Client: A phenylalanine sits on a helix at this site, with a leucine in the loop nearby. The target is high mobility group protein B2 from Folsomia candida.

Its sequence is: MGKNTDPDAPKRPLSAFFLFSGEMRPKIRKENPGLSLGEMGKELGKRWASIDAASKKKYEKTAAAAKLEYQEKMAKYKGTKSSPAKGRRKIE

The starting nanobody is: EVQLVESGGGLVQAGGSLRLSCVASGITIDNYGLAWYRQPPGNERDWVATIVGSSTLYADSVKGRFTVSRDNAKNTLYLQMNSLEPEDTATYYCWDYYNEIWGQGTLVTVSS

Folding the sequences together gives this model.
């Protein structure tokens, strides 16, 4: 099954957990060389569940800002694709 | 096909500056999640910075010295590195969060 590959469509925003995972994965790998993908996923989940509130807020704030930008761009994208007749004026 | 190609690495004196580029093809980087990582000699890759939309995140070790940005017209991600230290010596990689791919890397060597 292929993914939708419209390069003009806005990409879904990265979650707070996914941003956290990008920072933490190299640290976990250094501490535990040879973890499987499944074991890495479990360890990331554990650390996320025990993360302090201040650190969690950093990722949540970034993810929330990205989500707002996505929503704005998606609304504009859908507007240009869904209403070709809307309010358009001919210039002759 | 998605490709990321890093460039701009080289030898630089401590205290100097260098700008890295990551040219993307097969994706449009506007509103994209991209990151810079680095791999010091003999070590694992470390996270350096992430850009998603207009938001940025930086590792504590590079805050105030490194800036990530992008030029949508050139489909290019940049890493401006100032006040370089020998500890910044590494191969720098661009990372695509969505397709989970790396570039080939560009080597930065900072001499004292």
């Amino acid at each position: 099954m292929g993914k939708n590959t419209d390069p003009d469509a806005p990409k879904r925003p990265l979650s707070a957990f996914f941003l956290f995972s990008g920072e933490m994965r190299p640290k976990i790998r250094k501490e535990n060389p040879g973890l499987s993908l499944g074991e890495m996923g479990k360890e990331l989940g554990k650390r996320w569940a025990s993360i302090d509130a201040a650190s969690k807020k950093k990722y949540e704030k970034t993810a929330a800002a990205a989500k707002l930008e996505y929503q704005e761009k998606m609304a504009k994208y859908k507007g240009t694709k869904s209403s070709p007749a809307k309010g358009r004026r001919k210039i002759e | 096909e998605v490709q990321l190609v890093e460039s701009g690495g080289g030898l630089v004196q401590a205290g100097g500056s260098l700008r890295l580029s990551c040219v993307a093809s097969g994706i449009t980087i506007d509103n994209y999640g991209l990151a810079w990582y680095r791999q010091p000699p003999g070590n694992e890759r470390d996270w350096v910075a992430t850009i998603v939309g207009s938001s940025t995140l930086y590792a504590d070790s590079v805050k105030g010295r490194f800036t990530v940005s992008r030029d949508n017209a050139k489909n290019t991600l940049y890493l401006q590195m100032n006040s370089l230290e020998p500890e910044d010596t590494a191969t720098y990689y661009c990372w695509d969060y969505y397709n989970e791919i790396w570039g080939q890397g560009t080597l930065v060597t900072v001499s004292s």

How do they meet?

Consultant: Every structure and binding effect here is inferred by computation, not measured. Numbering runs sequentially along each chain, without an antibody scheme. That phenylalanine is target F18, and binder Y97 in CDR3 rests against it and target L14. CDR2 lies along the target helix bearing T62, A66 and E69, CDR1 reaches target K73, and the framework meets the stretch from target G22 to K30.

Client: What about the binder mutations D30E, V52A and Y98R together? D30 forms a salt bridge with target K73, and V52 touches target A66. Y98 lies against target K11 and L14 and hydrogen-bonds to the R12 backbone.

Consultant: The predicted effect is negative, so the starting design remains the running best. No reliable pose emerges. Arginine may sit poorly beside the target's basic K11 and R12, but the mutations cannot be judged separately.

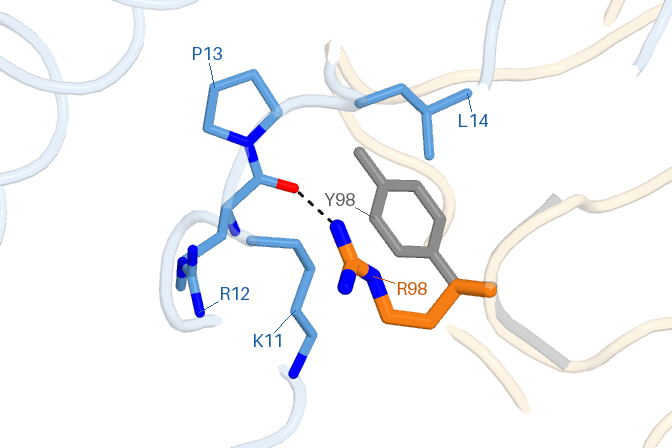
Y98R beside target K11, R12 and L14, with the old side chain gray, the new one orange and target residues blue. The close-ups each come from a single predicted structure, whose polar contacts are dashed; the description keeps to bonds found in a majority of the models.

Client: And I27L, G53L and Y97V? I27 has no steady target contact, G53 grazes target E69, and Y97 covers target L14 and F18.

Consultant: This variant outperforms the start in silico and becomes the running best. L53 rests against target E69, Y70 and K73, plausibly filling space that glycine leaves empty. L27 brushes target P7, and V97 keeps target L14. Binder N31 also leaves target K73 to touch P10 and hydrogen-bond to the D8 and K11 backbones. All three mutations carry forward.

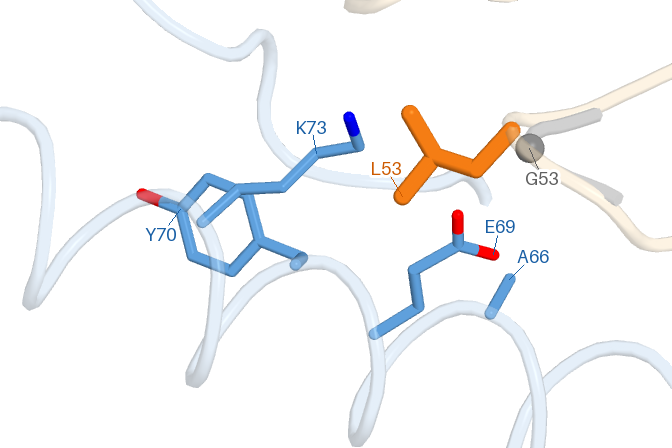
G53L with target A66, E69, Y70 and K73.

Client: Suppose L53G and V97Y come with S55V. L53 touches target E69, Y70 and K73, V97 touches target L14, and S55 skims target T62, A65 and A66.

Consultant: That is expected to reduce affinity. V55 settles against target T62 and A65, and Y97 reaches target L14, F18 and G22, but G53 only grazes target E69. Binder N31 loses its bonds to the target backbone, and binder W47 loses target G22. These losses seem to outweigh the added packing.

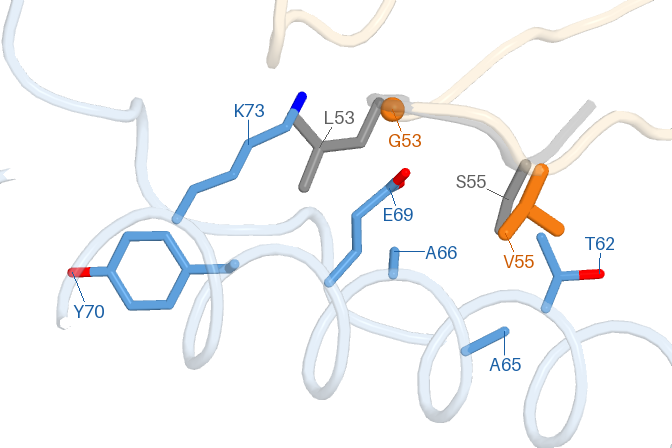
S55V and L53G with target T62, A65, E69, Y70 and K73.

Client: How does L57I fare? L57 nestles among target L19, K58, Y59 and T62.

Consultant: It is predicted to be strongly deleterious, and the binder cannot be placed with confidence. Isoleucine is just as hydrophobic but branches closer to the backbone, so shape probably matters here.

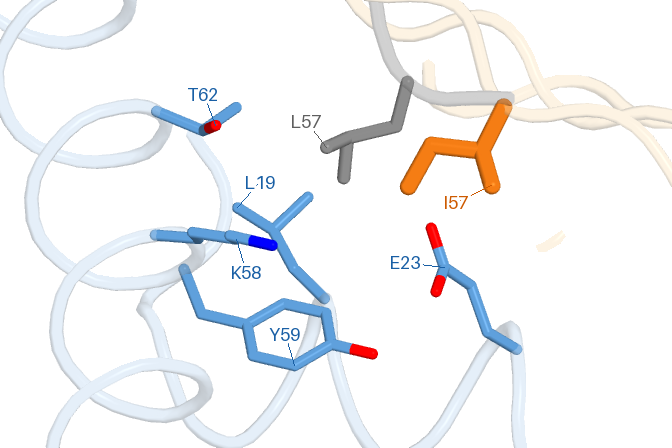
L57I with target L19, K58, Y59 and T62.

Client: What of L27D, where the leucine only brushes target P7?

Consultant: Binding is predicted to weaken greatly, with no dependable pose. So faint a contact does not explain this. A hydrophobic residue may support CDR1 from within, where a charge would be costly.

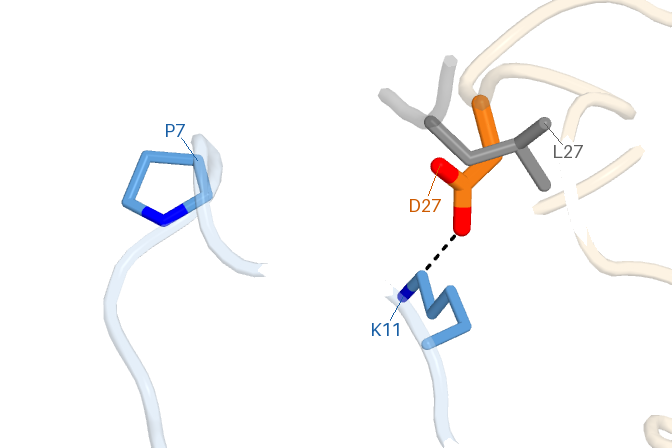
L27D with target P7 and K11.

Client: Binder S54 hydrogen-bonds to target E69 through both backbone and side chain. What does S54A do?

Consultant: The predicted effect is strongly negative, and the complex is left uncertain. Alanine lacks the hydroxyl, which suggests that the backbone bond alone is not enough to hold the glutamate's carboxylate.

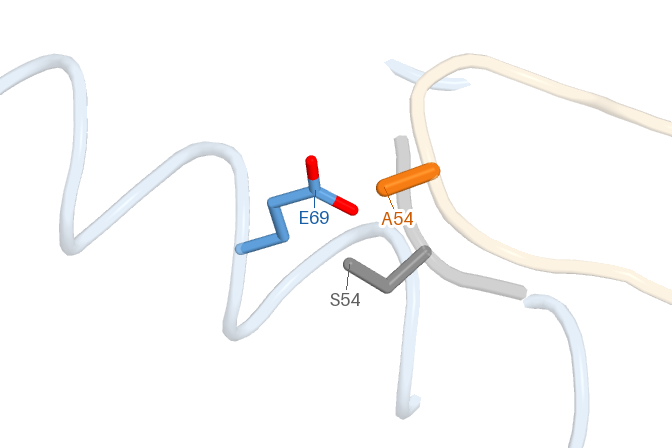
S54A with target E69.

Client: And V97E? The valine sits against target L14.

Consultant: It underperforms the running best in silico by a wide margin. There is no trustworthy pose, but pressing a carboxylate against leucine would likely strip its water without offering a polar partner.

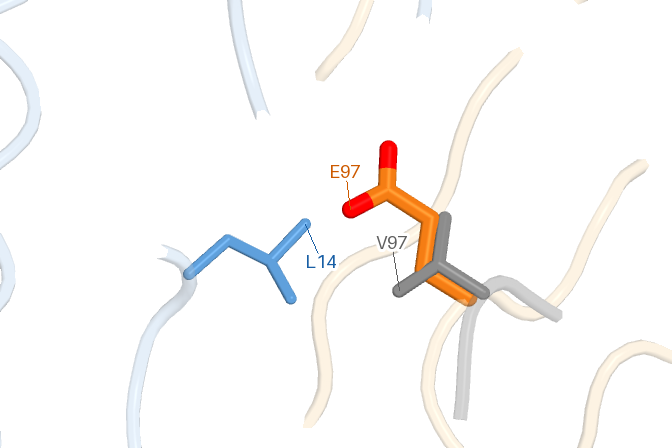
V97E near target L14, with the variant laid onto the earlier design's pose.

Client: Binder T56 makes only glancing contact with target T62. What happens with T56N?

Consultant: Affinity is expected to fall sharply, and no convincing pose is found. The contacts offer no explanation; perhaps the branched threonine helps CDR2 keep its shape.

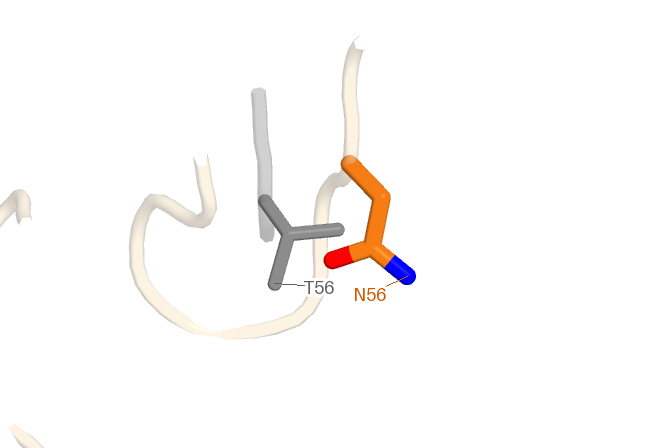
T56N, with no target residue close enough to be drawn.

Client: What about N31W? N31 touches target A9 and P10 and hydrogen-bonds to the D8 and K11 backbones.

Consultant: The mutation is predicted to be deleterious, and its new contacts are unresolved. A bulky indole probably cannot fit against this target loop and bond as the small amide does.

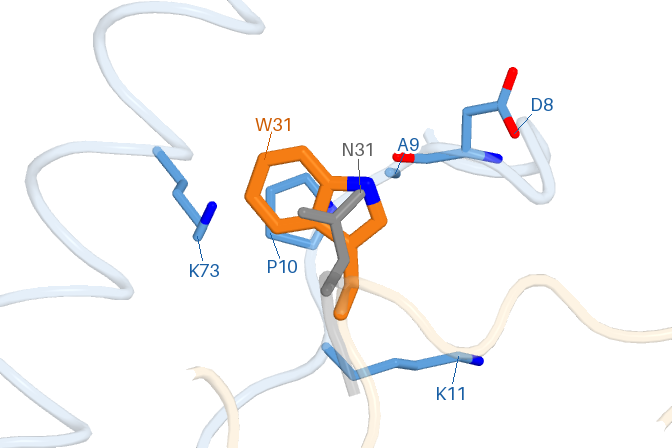
N31W with target D8, A9, P10, K11 and K73.

Client: Take S54Y, S55Q and V97M together. S54 bonds to target E69, S55 skims target T62, A65 and A66, and V97 meets target L14.

Consultant: They are predicted to weaken binding severely, leaving no reliable placement. Losing the serine at 54 could suffice, judging by S54A, so this says little about the other two mutations.

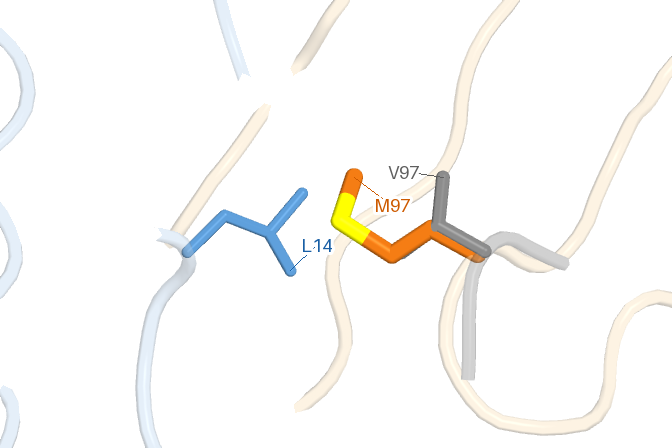
V97M near target L14, with the variant overlaid on the earlier design's pose.

Client: How about T28N? T28 hydrogen-bonds to target D8 and to the backbone of target P7.

Consultant: The predicted effect is positive, and N28 joins the running best. It keeps a hydrogen bond to target D8 but loses the one to P7, so the contacts do not account for the gain.

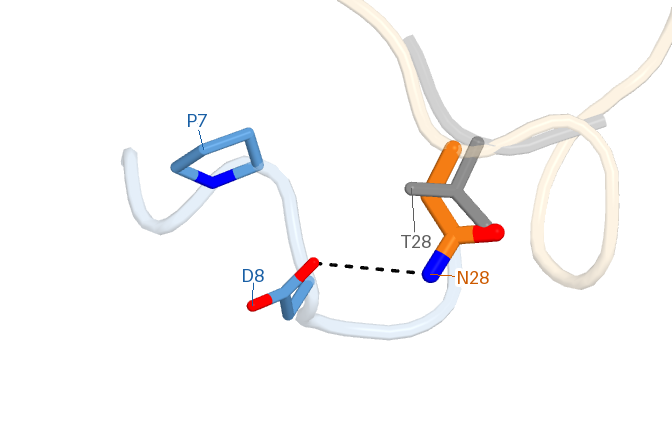
T28N with target P7 and D8.

Client: And N31Q, L57I and Y98R? N31 holds the target loop from D8 to K11, L57 sits among target L19, K58, Y59 and T62, and Y98 engages target K11, R12 and L14.

Consultant: This variant underperforms heavily in silico and has no credible pose. L57I is already strongly unfavorable alone in the predictions, so any cost of the longer amide or the arginine remains unknown.

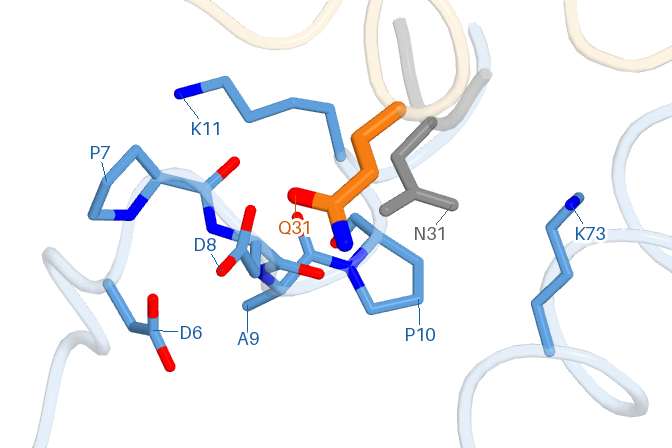
N31Q near target D8, A9, P10 and K11, with the variant laid onto the earlier design's pose.

Client: What follows from N28K, D30S and Y98F? N28 bonds to target D8 and D30 pairs with target K73, while Y98 touches target K11 and L14 and bonds to the R12 backbone.

Consultant: The set is expected to reduce affinity greatly, and the pose is uncertain. Serine lacks the charge for the salt bridge, and phenylalanine lacks tyrosine's hydroxyl. Either loss might matter, as might the new lysine.

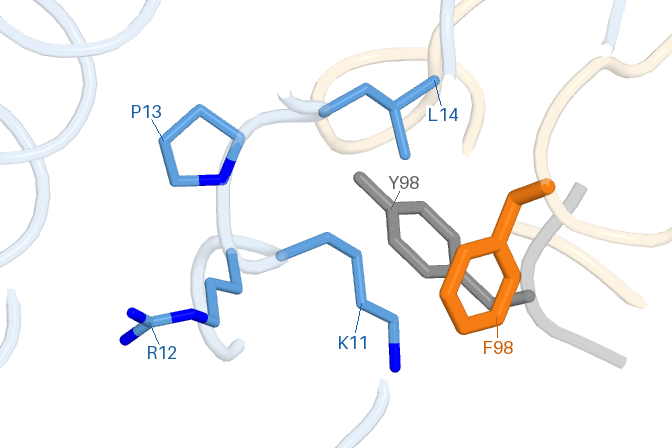
Y98F with target K11, R12, P13 and L14.

Client: What does L57S do to the leucine's spot among target L19, K58, Y59 and T62?

Consultant: Its predicted effect is strongly negative, with no well-defined complex. Serine is presumably too small and polar for that spot. Taken with L57I, this points to a need for both leucine's bulk and its shape.

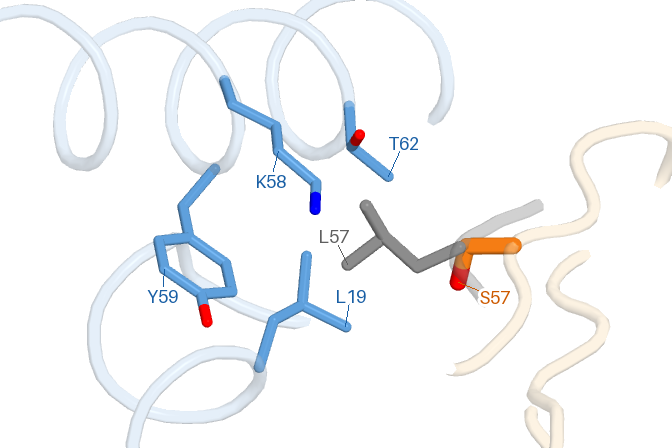
L57S with target L19, K58, Y59 and T62.

Client: And L53G alone? L53 lies against target E69, Y70 and K73.

Consultant: It is predicted to weaken binding a great deal. Glycine barely reaches target E69, and binder N31 loses its backbone bond to target K11. The leucine probably supplies packing against the aromatic ring and the charged residues' carbon stems, while also steadying CDR1.

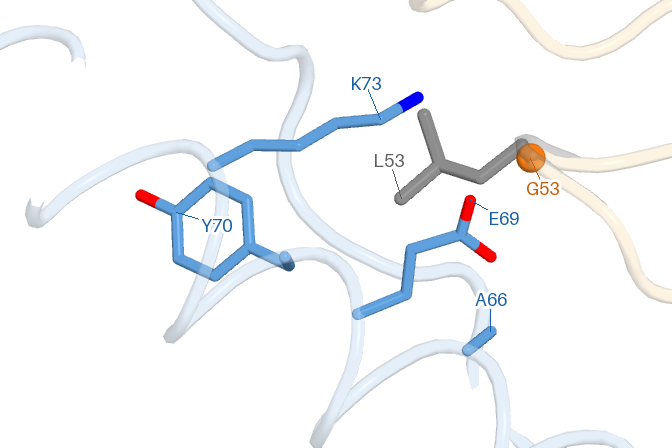
L53G with target A66, E69, Y70 and K73.

Client: What about S55H? In the running best, S55 touches target A66 and hydrogen-bonds to its backbone.

Consultant: This is expected to enhance affinity, and H55 is carried forward. It lies against target A65, A66 and E69, with hydrogen bonds to the A65 backbone and to E69. The ring likely suits the surface over these small alanines, where its nitrogens can find polar partners.

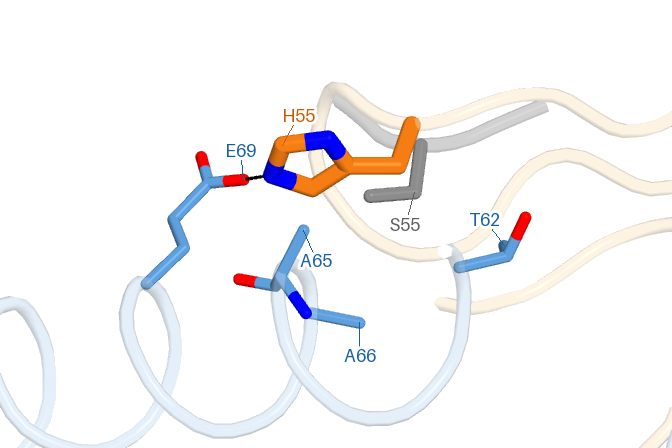
S55H with target T62, A65, A66 and E69.

Client: And N28T, L53G and V97Y? Here N28 only brushes target P7 and D8, L53 meets target E69, Y70 and K73, and V97 touches target L14 and F18.

Consultant: The combination is predicted to be strongly deleterious. T28 keeps the faint contacts and Y97 adds target G22, but G53 only grazes target E69. Binder N31 shifts to target K73, giving up A9, P10 and the D8 backbone. Losing the leucine is a likely cause, given L53G alone.

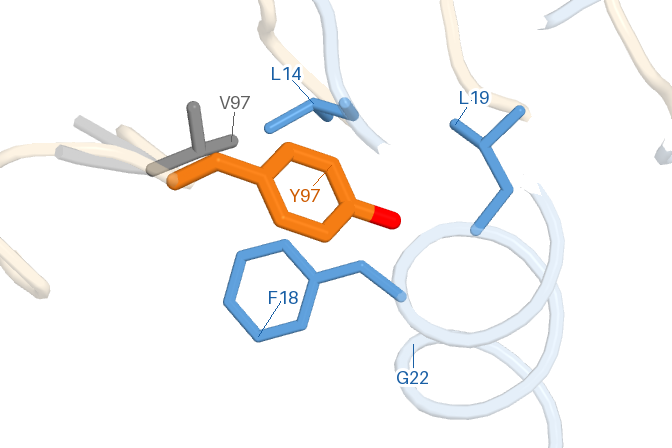
V97Y with target L14, F18, L19 and G22.

Client: Which design comes out best overall?

Consultant: The one carrying I27L, T28N, G53L, S55H and Y97V. It far outperforms the start in silico, though its interface is modelled with only moderate confidence.

Its sequence is: EVQLVESGGGLVQAGGSLRLSCVASGLNIDNYGLAWYRQPPGNERDWVATIVLSHTLYADSVKGRFTVSRDNAKNTLYLQMNSLEPEDTATYYCWDVYNEIWGQGTLVTVSS

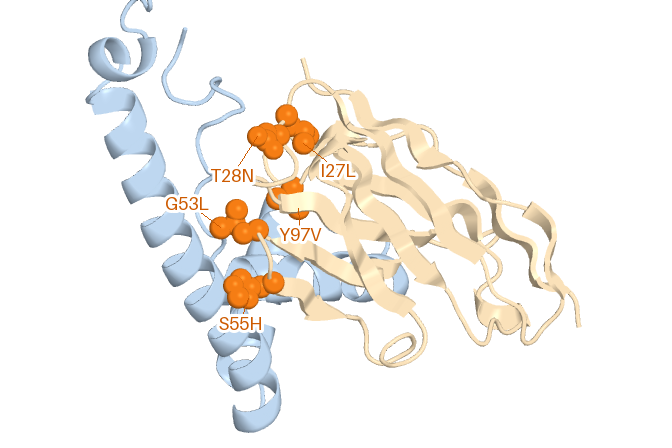
The whole final complex, with the target pale blue, the binder pale orange and side chains that differ from the start as orange spheres.

Client: So what does this target want from a binder?

Consultant: The predictions favor a CDR2 fitted closely to the target helix: leucine at 53 against target E69, Y70 and K73, serine at 54 and histidine at 55 bonding to target E69, and leucine at 57 beside target L19 and Y59. In CDR1 they favor asparagine at 31 along the target loop's backbone. They also prefer a hydrophobic residue at 27, asparagine at 28 and threonine at 56, for reasons the contacts leave open.

In CDR3, V97 and Y98 cover target L14, although neither is shown alone to be the best choice. Binder D30, D46 and D60 form salt bridges with target K73, K30 and K58 respectively, and framework Y37 and W47 meet the helix around target G22, but their individual contributions are untested.

The predictions argue against acidic residues at 27 or 97, tryptophan at 31, glycine at 53, removing the hydroxyl at 54, and isoleucine or serine at 57.